Substitutions in a nanobody designed against thioredoxin

The target was thioredoxin from Methanofollis.

Target sequence: MDEDLELIRQRKQEALAARIAALRQGVIRVNDLNFTNMIQEHPLLVVDFSAEWCGPCRHLAPVFEGLAAELAGTVSFATCDIDESRGTASSFDIEVVPTIVFFSHGRAVGRLTGAVSGDVLRAHVRKVFELSE

Starting nanobody, numbered sequentially along the chain: QVQLVETGGGLVQAGGSLRLSCAASGSTSSIAYMGWFRQAPGKEREFVATINWSDGSTYYADSVKGRFTISRDNGKNMVYLQMHSLKPEDTAIYYCAAFVYIDESGNGLKRYWGQGTQVTVSS

A model of the two together, with the target as the first chain:
Amino acid sequence: MDEDLELIRQRKQEALAARIAALRQGVIRVNDLNFTNMIQEHPLLVVDFSAEWCGPCRHLAPVFEGLAAELAGTVSFATCDIDESRGTASSFDIEVVPTIVFFSHGRAVGRLTGAVSGDVLRAHVRKVFELSE
Amino acid sequence: QVQLVETGGGLVQAGGSLRLSCAASGSTSSIAYMGWFRQAPGKEREFVATINWSDGSTYYADSVKGRFTISRDNGKNMVYLQMHSLKPEDTAIYYCAAFVYIDESGNGLKRYWGQGTQVTVSS
Repeated sequence: MDEDLELIRQRKQEALAARIAALRQGVIRVNDLNFTNMIQEHPLLVVDFSAEWCGPCRHLAPVFEGLAAELAGTVSFATCDIDESRGTASSFDIEVVPTIVFFSHGRAVGRLTGAVSGDVLRAHVRKVFELSE
Repeated sequence: QVQLVETGGGLVQAGGSLRLSCAASGSTSSIAYMGWFRQAPGKEREFVATINWSDGSTYYADSVKGRFTISRDNGKNMVYLQMHSLKPEDTAIYYCAAFVYIDESGNGLKRYWGQGTQVTVSS
């Protein structure tokens, strides 16, 4: 009984660690230096334009990271700090934080403004990139 | 629309102190944060400090921590930047910023800028 319970706990801990590692690997940082390369290297890319001081941005972050892990291998997810990457933010007229911009094969194909729910973000990603349910 | 007017800039010797003020007017009921940014000659505008308008919590750039203090007076729609231990590297145009909720859900913030005030720190 005690050995079975310890094995169950160990497996849950290992699954959580693997999930955390996958989440960390699924979100890329983009900036003024690497942006052009990133939209070319990632055919389907979702970019969260955010700022460190922004409360709504912090609320979106775990939603964004969760979807990045869910769609790893199919859709790439990135963050861009608008205070650090002002050239990139300006070129897409980012006036609201957070703003999510969708890139398909190097072209902006849609955007969402504000901290949307996971369900809204997931539905929009699937629609914009024409993915199956 | 929000209008922002900065005052308090000027010339000060290194090691000195200066206090900047910013008055917000217009449609101010939805202000979520106010803050300060600065732009040195030939450089991009950079973050200095913000204050959450409702709870007063603050966030600072590493370069100014311990030297600058942001504060607010909600009744007067004023935000202040108290600057101490000023260095020549702090020389810049300082811009007040307001971050206003785009809707009642509080999901996004739009930024408004003031016209700026010059701070010059001589060695």

Every structure, and every gain, loss or tie in binding, was estimated by computation rather than measured.

Mutant 1. Computed against the starting design, Phe99→Lys was strongly negative for binding. Phe99, in the binder's CDR3 loop, had rested against target Trp53, and with lysine there the nanobody could not be placed reliably. A charged, flexible chain was probably a poor replacement for a ring beside the indole.

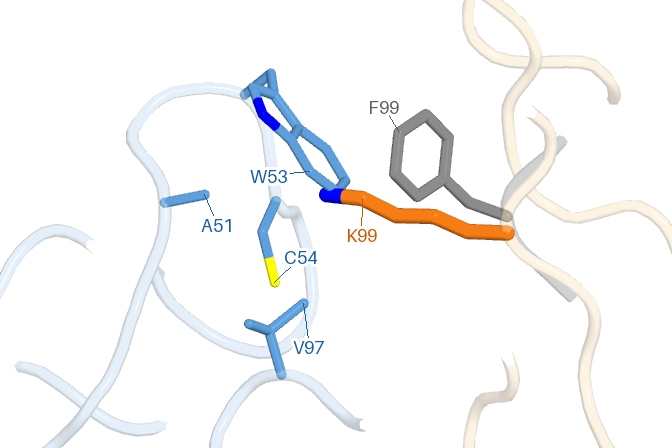
Phe99→Lys laid onto the earlier pose, with the old side chain gray, the new one orange, and target Ala51, Trp53, Cys54 and Val97 blue. Here and below, any dashes link polar atoms that lie close in one sampled model; only those that persist from model to model count as bonds in the text.

Mutant 2. The Asn107→Ser mutant's predicted affinity was higher than that of the starting design, and it became the running best. Both CDR3 residues lay against target Gly114 and made a main-chain hydrogen bond with target Ala115, although serine gave up the packing against Ala115. The shorter side chain may have fitted more easily where the two backbones met.

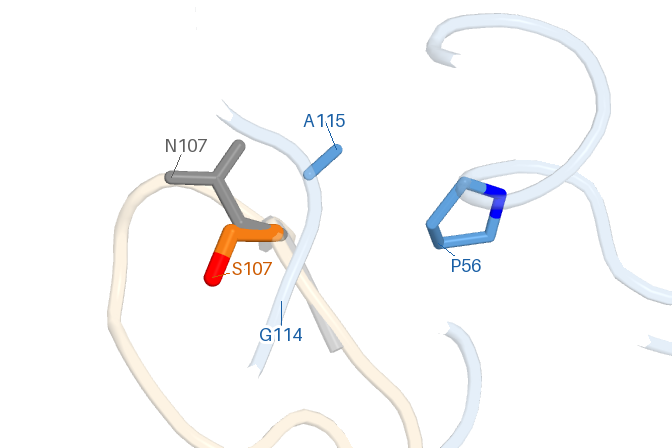
Asn107→Ser beside target Pro56, Gly114 and Ala115.

Mutant 3. Modelling placed Ile102→Leu level with the running best, and it was not kept. Either isomer covered target Val96 from CDR3, and binder Leu109 gained packing against target Val97. The contact with Val96 apparently tolerated a shift in branching.

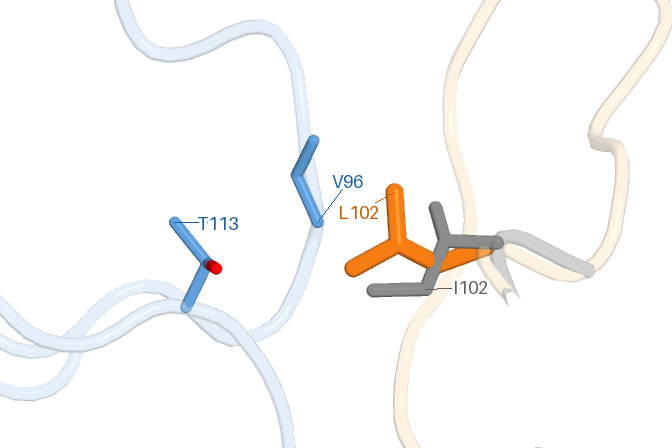
Ile102→Leu beside target Val96 and Thr113.

Mutant 4. The Ser29→Phe/Val100→Lys mutant was expected to bind much as the running best did, and was set aside. Neither position 29 in CDR1 nor position 100 in CDR3 made lasting contact with the target, before or after. Target Trp53 exchanged packing with binder Tyr33 for packing with binder Phe37.

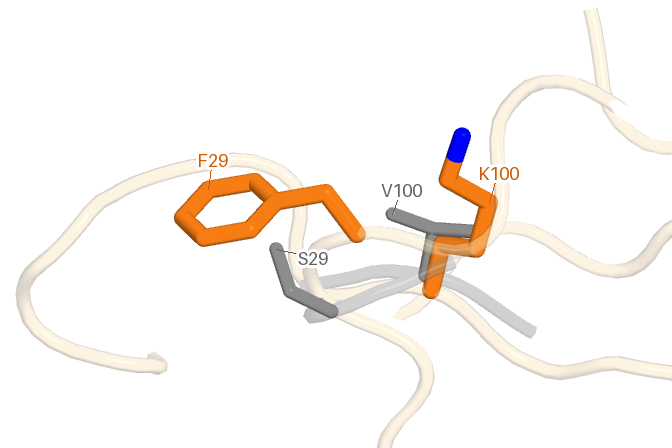
Ser29→Phe/Val100→Lys, with no target residue near enough to draw.

Mutant 5. Computed against the running best, Tyr33→Asn/Glu104→Arg was flat for binding and was not adopted. Tyr33 in CDR1 had leaned on target Trp53 and hydrogen-bonded to the backbone of Trp53 and Gly55; asparagine kept only the bond to Trp53. Binder Tyr59 also left that tryptophan, while binder Leu109 and Arg111 closed against it, perhaps in compensation. Neither residue at position 104 engaged the target steadily.

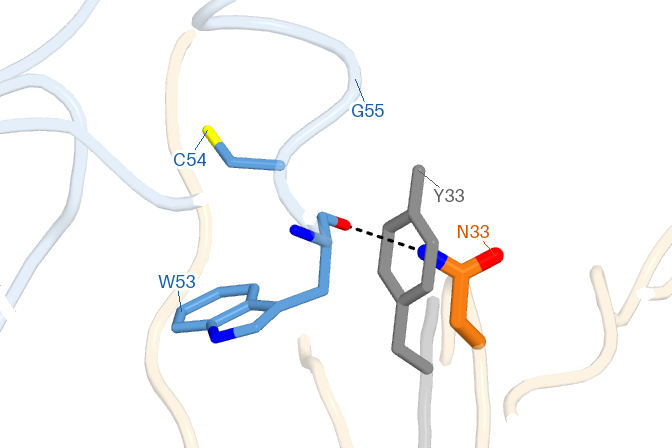
Tyr33→Asn beside target Trp53, Cys54 and Gly55.

Mutant 6. For Ser29→Phe/Ala32→Gly, modelled affinity was higher than that of the running best, and both substitutions were carried forward. The contacts did not explain the gain: neither CDR1 position held onto the target, binder Leu109 lost target Cys54, and binder Glu44 approached the like-charged target Asp32. Phe29 had brought no gain in mutant 4, but Gly32 was never tried alone, so the credit stayed with the pair.

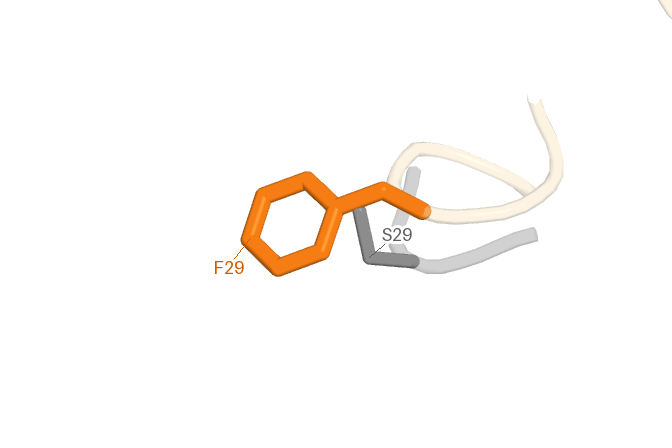
Ser29→Phe, with no target residue within drawing range.

Mutant 7. The calculation put Leu109→Arg far below the running best. Leu109 in CDR3 had sat against target Pro56 while its backbone hydrogen-bonded to that of target Val97. The mutant gave no dependable model of the complex, plausibly because this nonpolar patch offered nothing to repay the burial of a guanidinium charge.

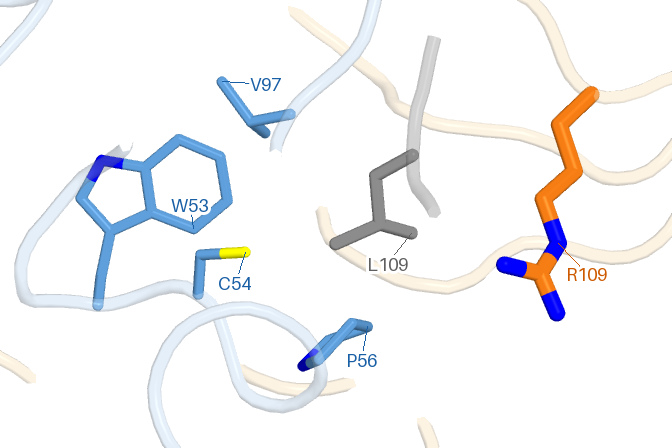
Leu109→Arg laid onto the earlier pose, beside target Trp53, Cys54, Pro56 and Val97.

Mutant 8. The Tyr33→His mutant was predicted to bind less avidly than the running best. Tyrosine had pressed on target Trp53 and hydrogen-bonded to the backbone of target Gly55, whereas histidine only grazed them. Binder Tyr59 also lost Trp53, and binder Arg111 lost its main-chain bond to target Glu95, although binder Leu109 gained Trp53. Since the asparagine of mutant 5 had kept a bond to the target backbone, hydrogen bonding may have mattered more here than having a ring.

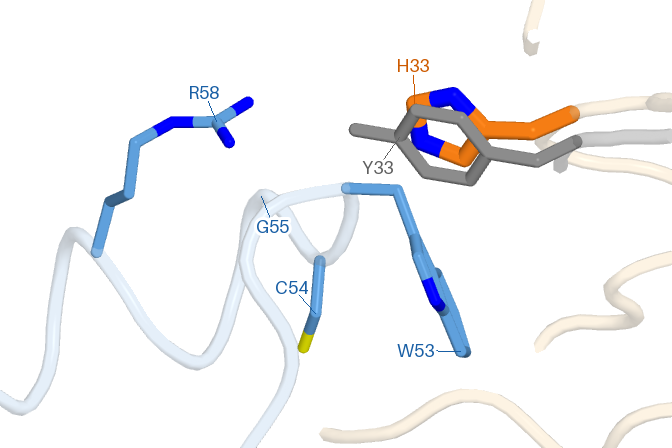
Tyr33→His beside target Trp53, Cys54, Gly55 and Arg58.

Mutant 9. Computed against the running best, Phe99→His/Gly106→Met/Arg111→Tyr was positive for binding, and all three CDR3 substitutions were kept. Arg111 had formed a salt bridge with target Asp83. Tyrosine hydrogen-bonded to that carboxylate instead, preserved the main-chain bond to target Glu95, and laid its ring against target Trp53, Ile82 and Val97. His99 stayed on Trp53, and Met106, like glycine, merely brushed target Pro56. Binder Tyr33 gained a bond to the Trp53 backbone, and binder Arg45 no longer lay near the like charge of target Arg86. The added tyrosine packing was a plausible cause, but no substitution was isolated.

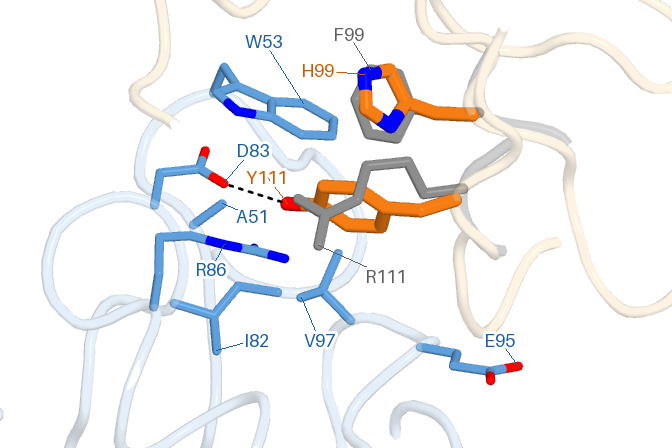
Arg111→Tyr/Phe99→His among target Trp53, Ile82, Asp83, Glu95 and Val97.

Mutant 10. The predicted affinity of Tyr59→Phe/Leu109→Val/Tyr111→Arg was lower than that of the running best. Without its hydroxyl, residue 59 in CDR2 lost a hydrogen bond to target Arg58, and it shifted from target Trp53 to Glu52. Valine fell short of target Pro56, while arginine recovered the salt bridge to target Asp83 but forfeited the ring's packing and the main-chain bond to target Glu95. Binder Tyr33 also let go of Trp53. Any of these losses could have contributed.

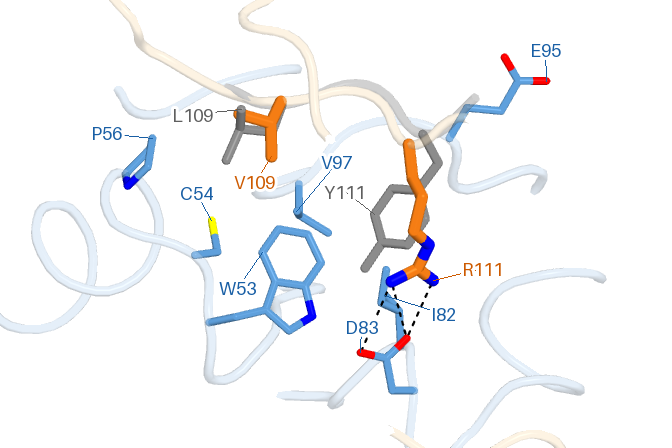
Tyr111→Arg/Leu109→Val among target Trp53, Pro56, Ile82, Asp83 and Val97.

Mutant 11. Modelling placed Leu109→Phe far below the running best. Phenylalanine retained leucine's contacts with target Trp53, Pro56 and the Val97 backbone, and even added Cys54. However, binder Tyr33 lost its bond to target Gly55, and binder Arg45 again approached target Arg86. The bulkier ring may have displaced its neighbours, though the contacts hardly accounted for so large a fall.

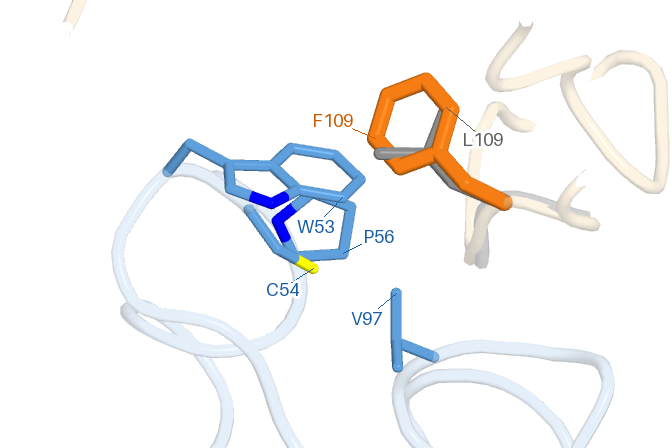
Leu109→Phe beside target Trp53, Cys54, Pro56 and Val97.

Mutant 12. The Gly108→Met mutant was expected to bind less avidly than the running best. This CDR3 glycine had skimmed target Pro56, Val96, Val97, Pro98 and Gly114. Methionine made firmer contact with target Val96, Thr113 and Gly114, while binder Ser107 moved its packing from Gly114 to Ala115. Making room for a side chain probably disturbed the close fit of the loop.

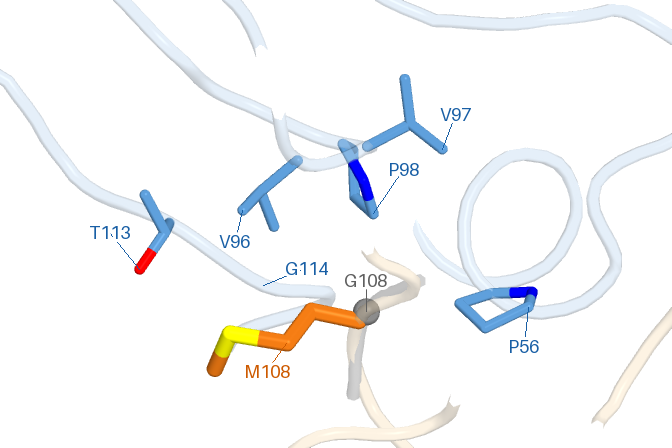
Gly108→Met beside target Val96, Pro98, Thr113 and Gly114.

Mutant 13. Computed against the running best, Lys110→Met was neutral for binding, and lysine stayed. Methionine kept this CDR3 position's contact with target Val96 but could not form the salt bridge to target Glu95. The ion pair seemed to add little, as is common when water competes for both charges.

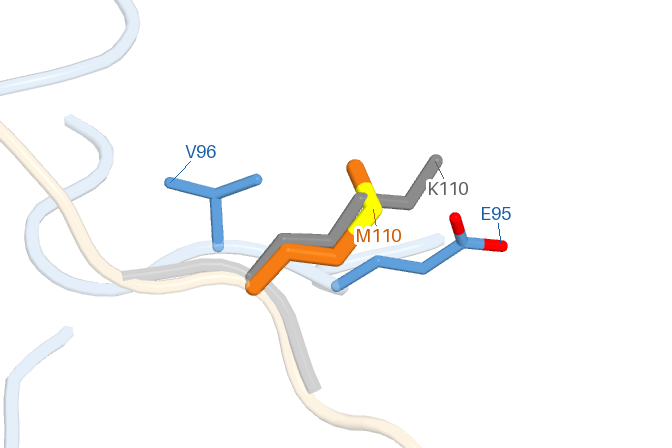
Lys110→Met beside target Glu95 and Val96.

Mutant 14. For Ser107→Gly, modelled affinity was much lower than that of the running best. Serine had lain against target Gly114 with its backbone bonded to target Ala115; with glycine, no trustworthy binding arrangement emerged. Glycine could in principle make the same bond, so the likelier trouble was excess flexibility next to binder Gly108.

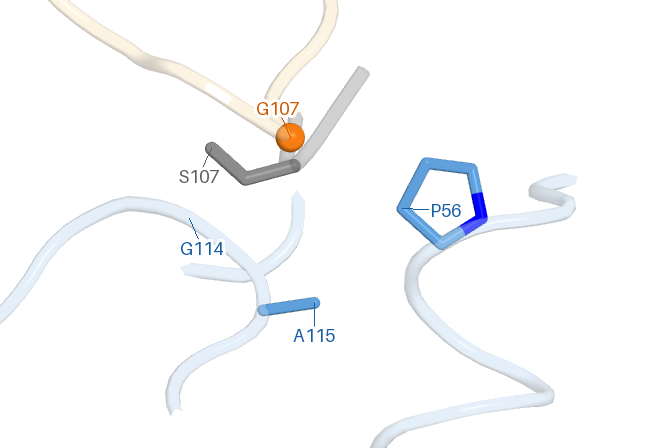
Ser107→Gly beside target Pro56, Gly114 and Ala115.

Mutant 15. The calculation ranked Tyr33→Gln/Tyr111→Asn far below the running best. Gln33 kept only the hydrogen bond to the backbone of target Trp53, and Asn111 scarcely reached target Trp53 and Glu95. In the binder framework, Phe37 and Phe47 left target Asp83, and new contacts, including a salt bridge from Glu44 to target Arg86, did not compensate. Removing both rings probably left Trp53 poorly enclosed.

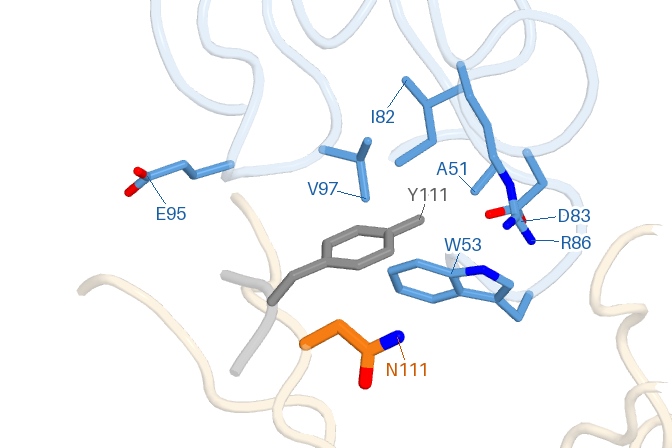
Tyr111→Asn among target Trp53, Ile82, Asp83, Glu95 and Val97.

Mutant 16. The Tyr33→Ser/Gly108→Glu/Tyr111→Trp mutant was predicted to bind far less avidly than the running best. Both tyrosines had bordered target Trp53, and Gly108 had run close along the target surface. The new complex was too uncertain for contacts to be assigned. Shorter reach at 33, charge and bulk at 108, or crowding at 111 could each have been responsible.

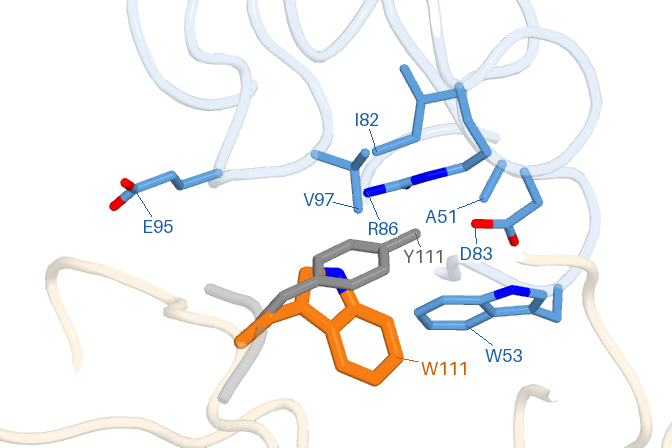
Tyr111→Trp laid onto the earlier pose, among target Trp53, Ile82, Asp83 and Val97.

Mutant 17. Computed against the running best, Tyr59→Phe/His99→Leu/Leu109→Met was negative for binding. Phe59 lost tyrosine's hold on target Trp53 and Arg58. Leu99 kept Trp53 and added target Cys54, while Met109 traded Trp53 for Cys54. Binder Tyr111 also lost its main-chain bond to target Glu95. As in mutant 10, the missing hydroxyl at 59 was only one possible cause.

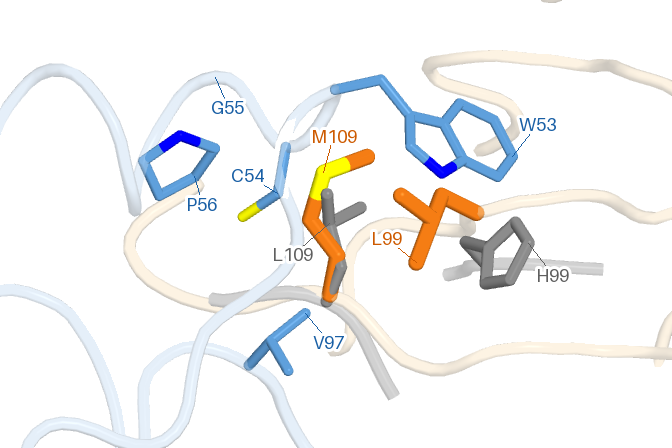
Leu109→Met/His99→Leu beside target Trp53, Cys54, Pro56 and Val97.

The best design overall was mutant 9, which carried Ser29→Phe/Ala32→Gly/Phe99→His/Gly106→Met/Asn107→Ser/Arg111→Tyr. It was predicted to bind far better than the starting nanobody, through a confidently modelled interface.

Final sequence: QVQLVETGGGLVQAGGSLRLSCAASGSTFSIGYMGWFRQAPGKEREFVATINWSDGSTYYADSVKGRFTISRDNGKNMVYLQMHSLKPEDTAIYYCAAHVYIDESMSGLKYYWGQGTQVTVSS

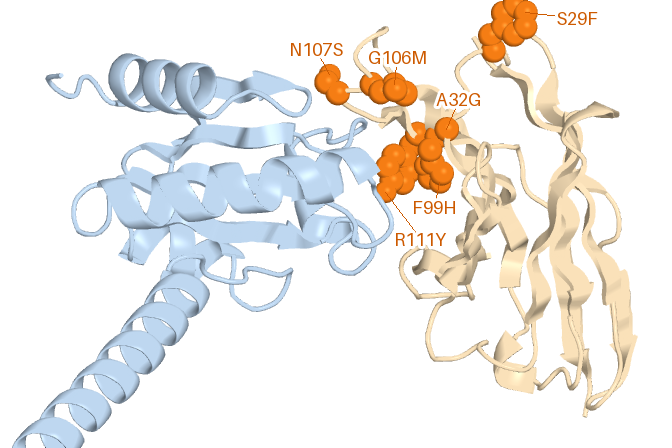
The final complex, with the target pale blue, the binder pale orange, and side chains that differ from the start as orange spheres.

The predictions favored a binder that surrounded target Trp53, here with Tyr33, Phe47, Thr50, Tyr59, His99, Leu109 and Tyr111. Tyrosine suited positions 33, 59 and 111, apparently because it combined that packing with hydrogen bonds to the target's backbone, Arg58 and Asp83, respectively. Position 99 did well with a ring, either phenylalanine or histidine.

They also favored a CDR3 whose main chain bonded to target Ala115, Val97 and Glu95, with serine at binder position 107, glycine at 108 and leucine at 109. Positions 102 and 110 were more permissive, each accepting another chain able to cover target Val96. The Phe29/Gly32 pair helped without steady target contact.

The substitutions to avoid, on these predictions, were lysine at 99, histidine at 33, glycine at 107, methionine at 108, arginine or phenylalanine at 109, and replacement of both Tyr33 and Tyr111. Added bulk at 108 or 109 produced new contacts but weaker predicted binding.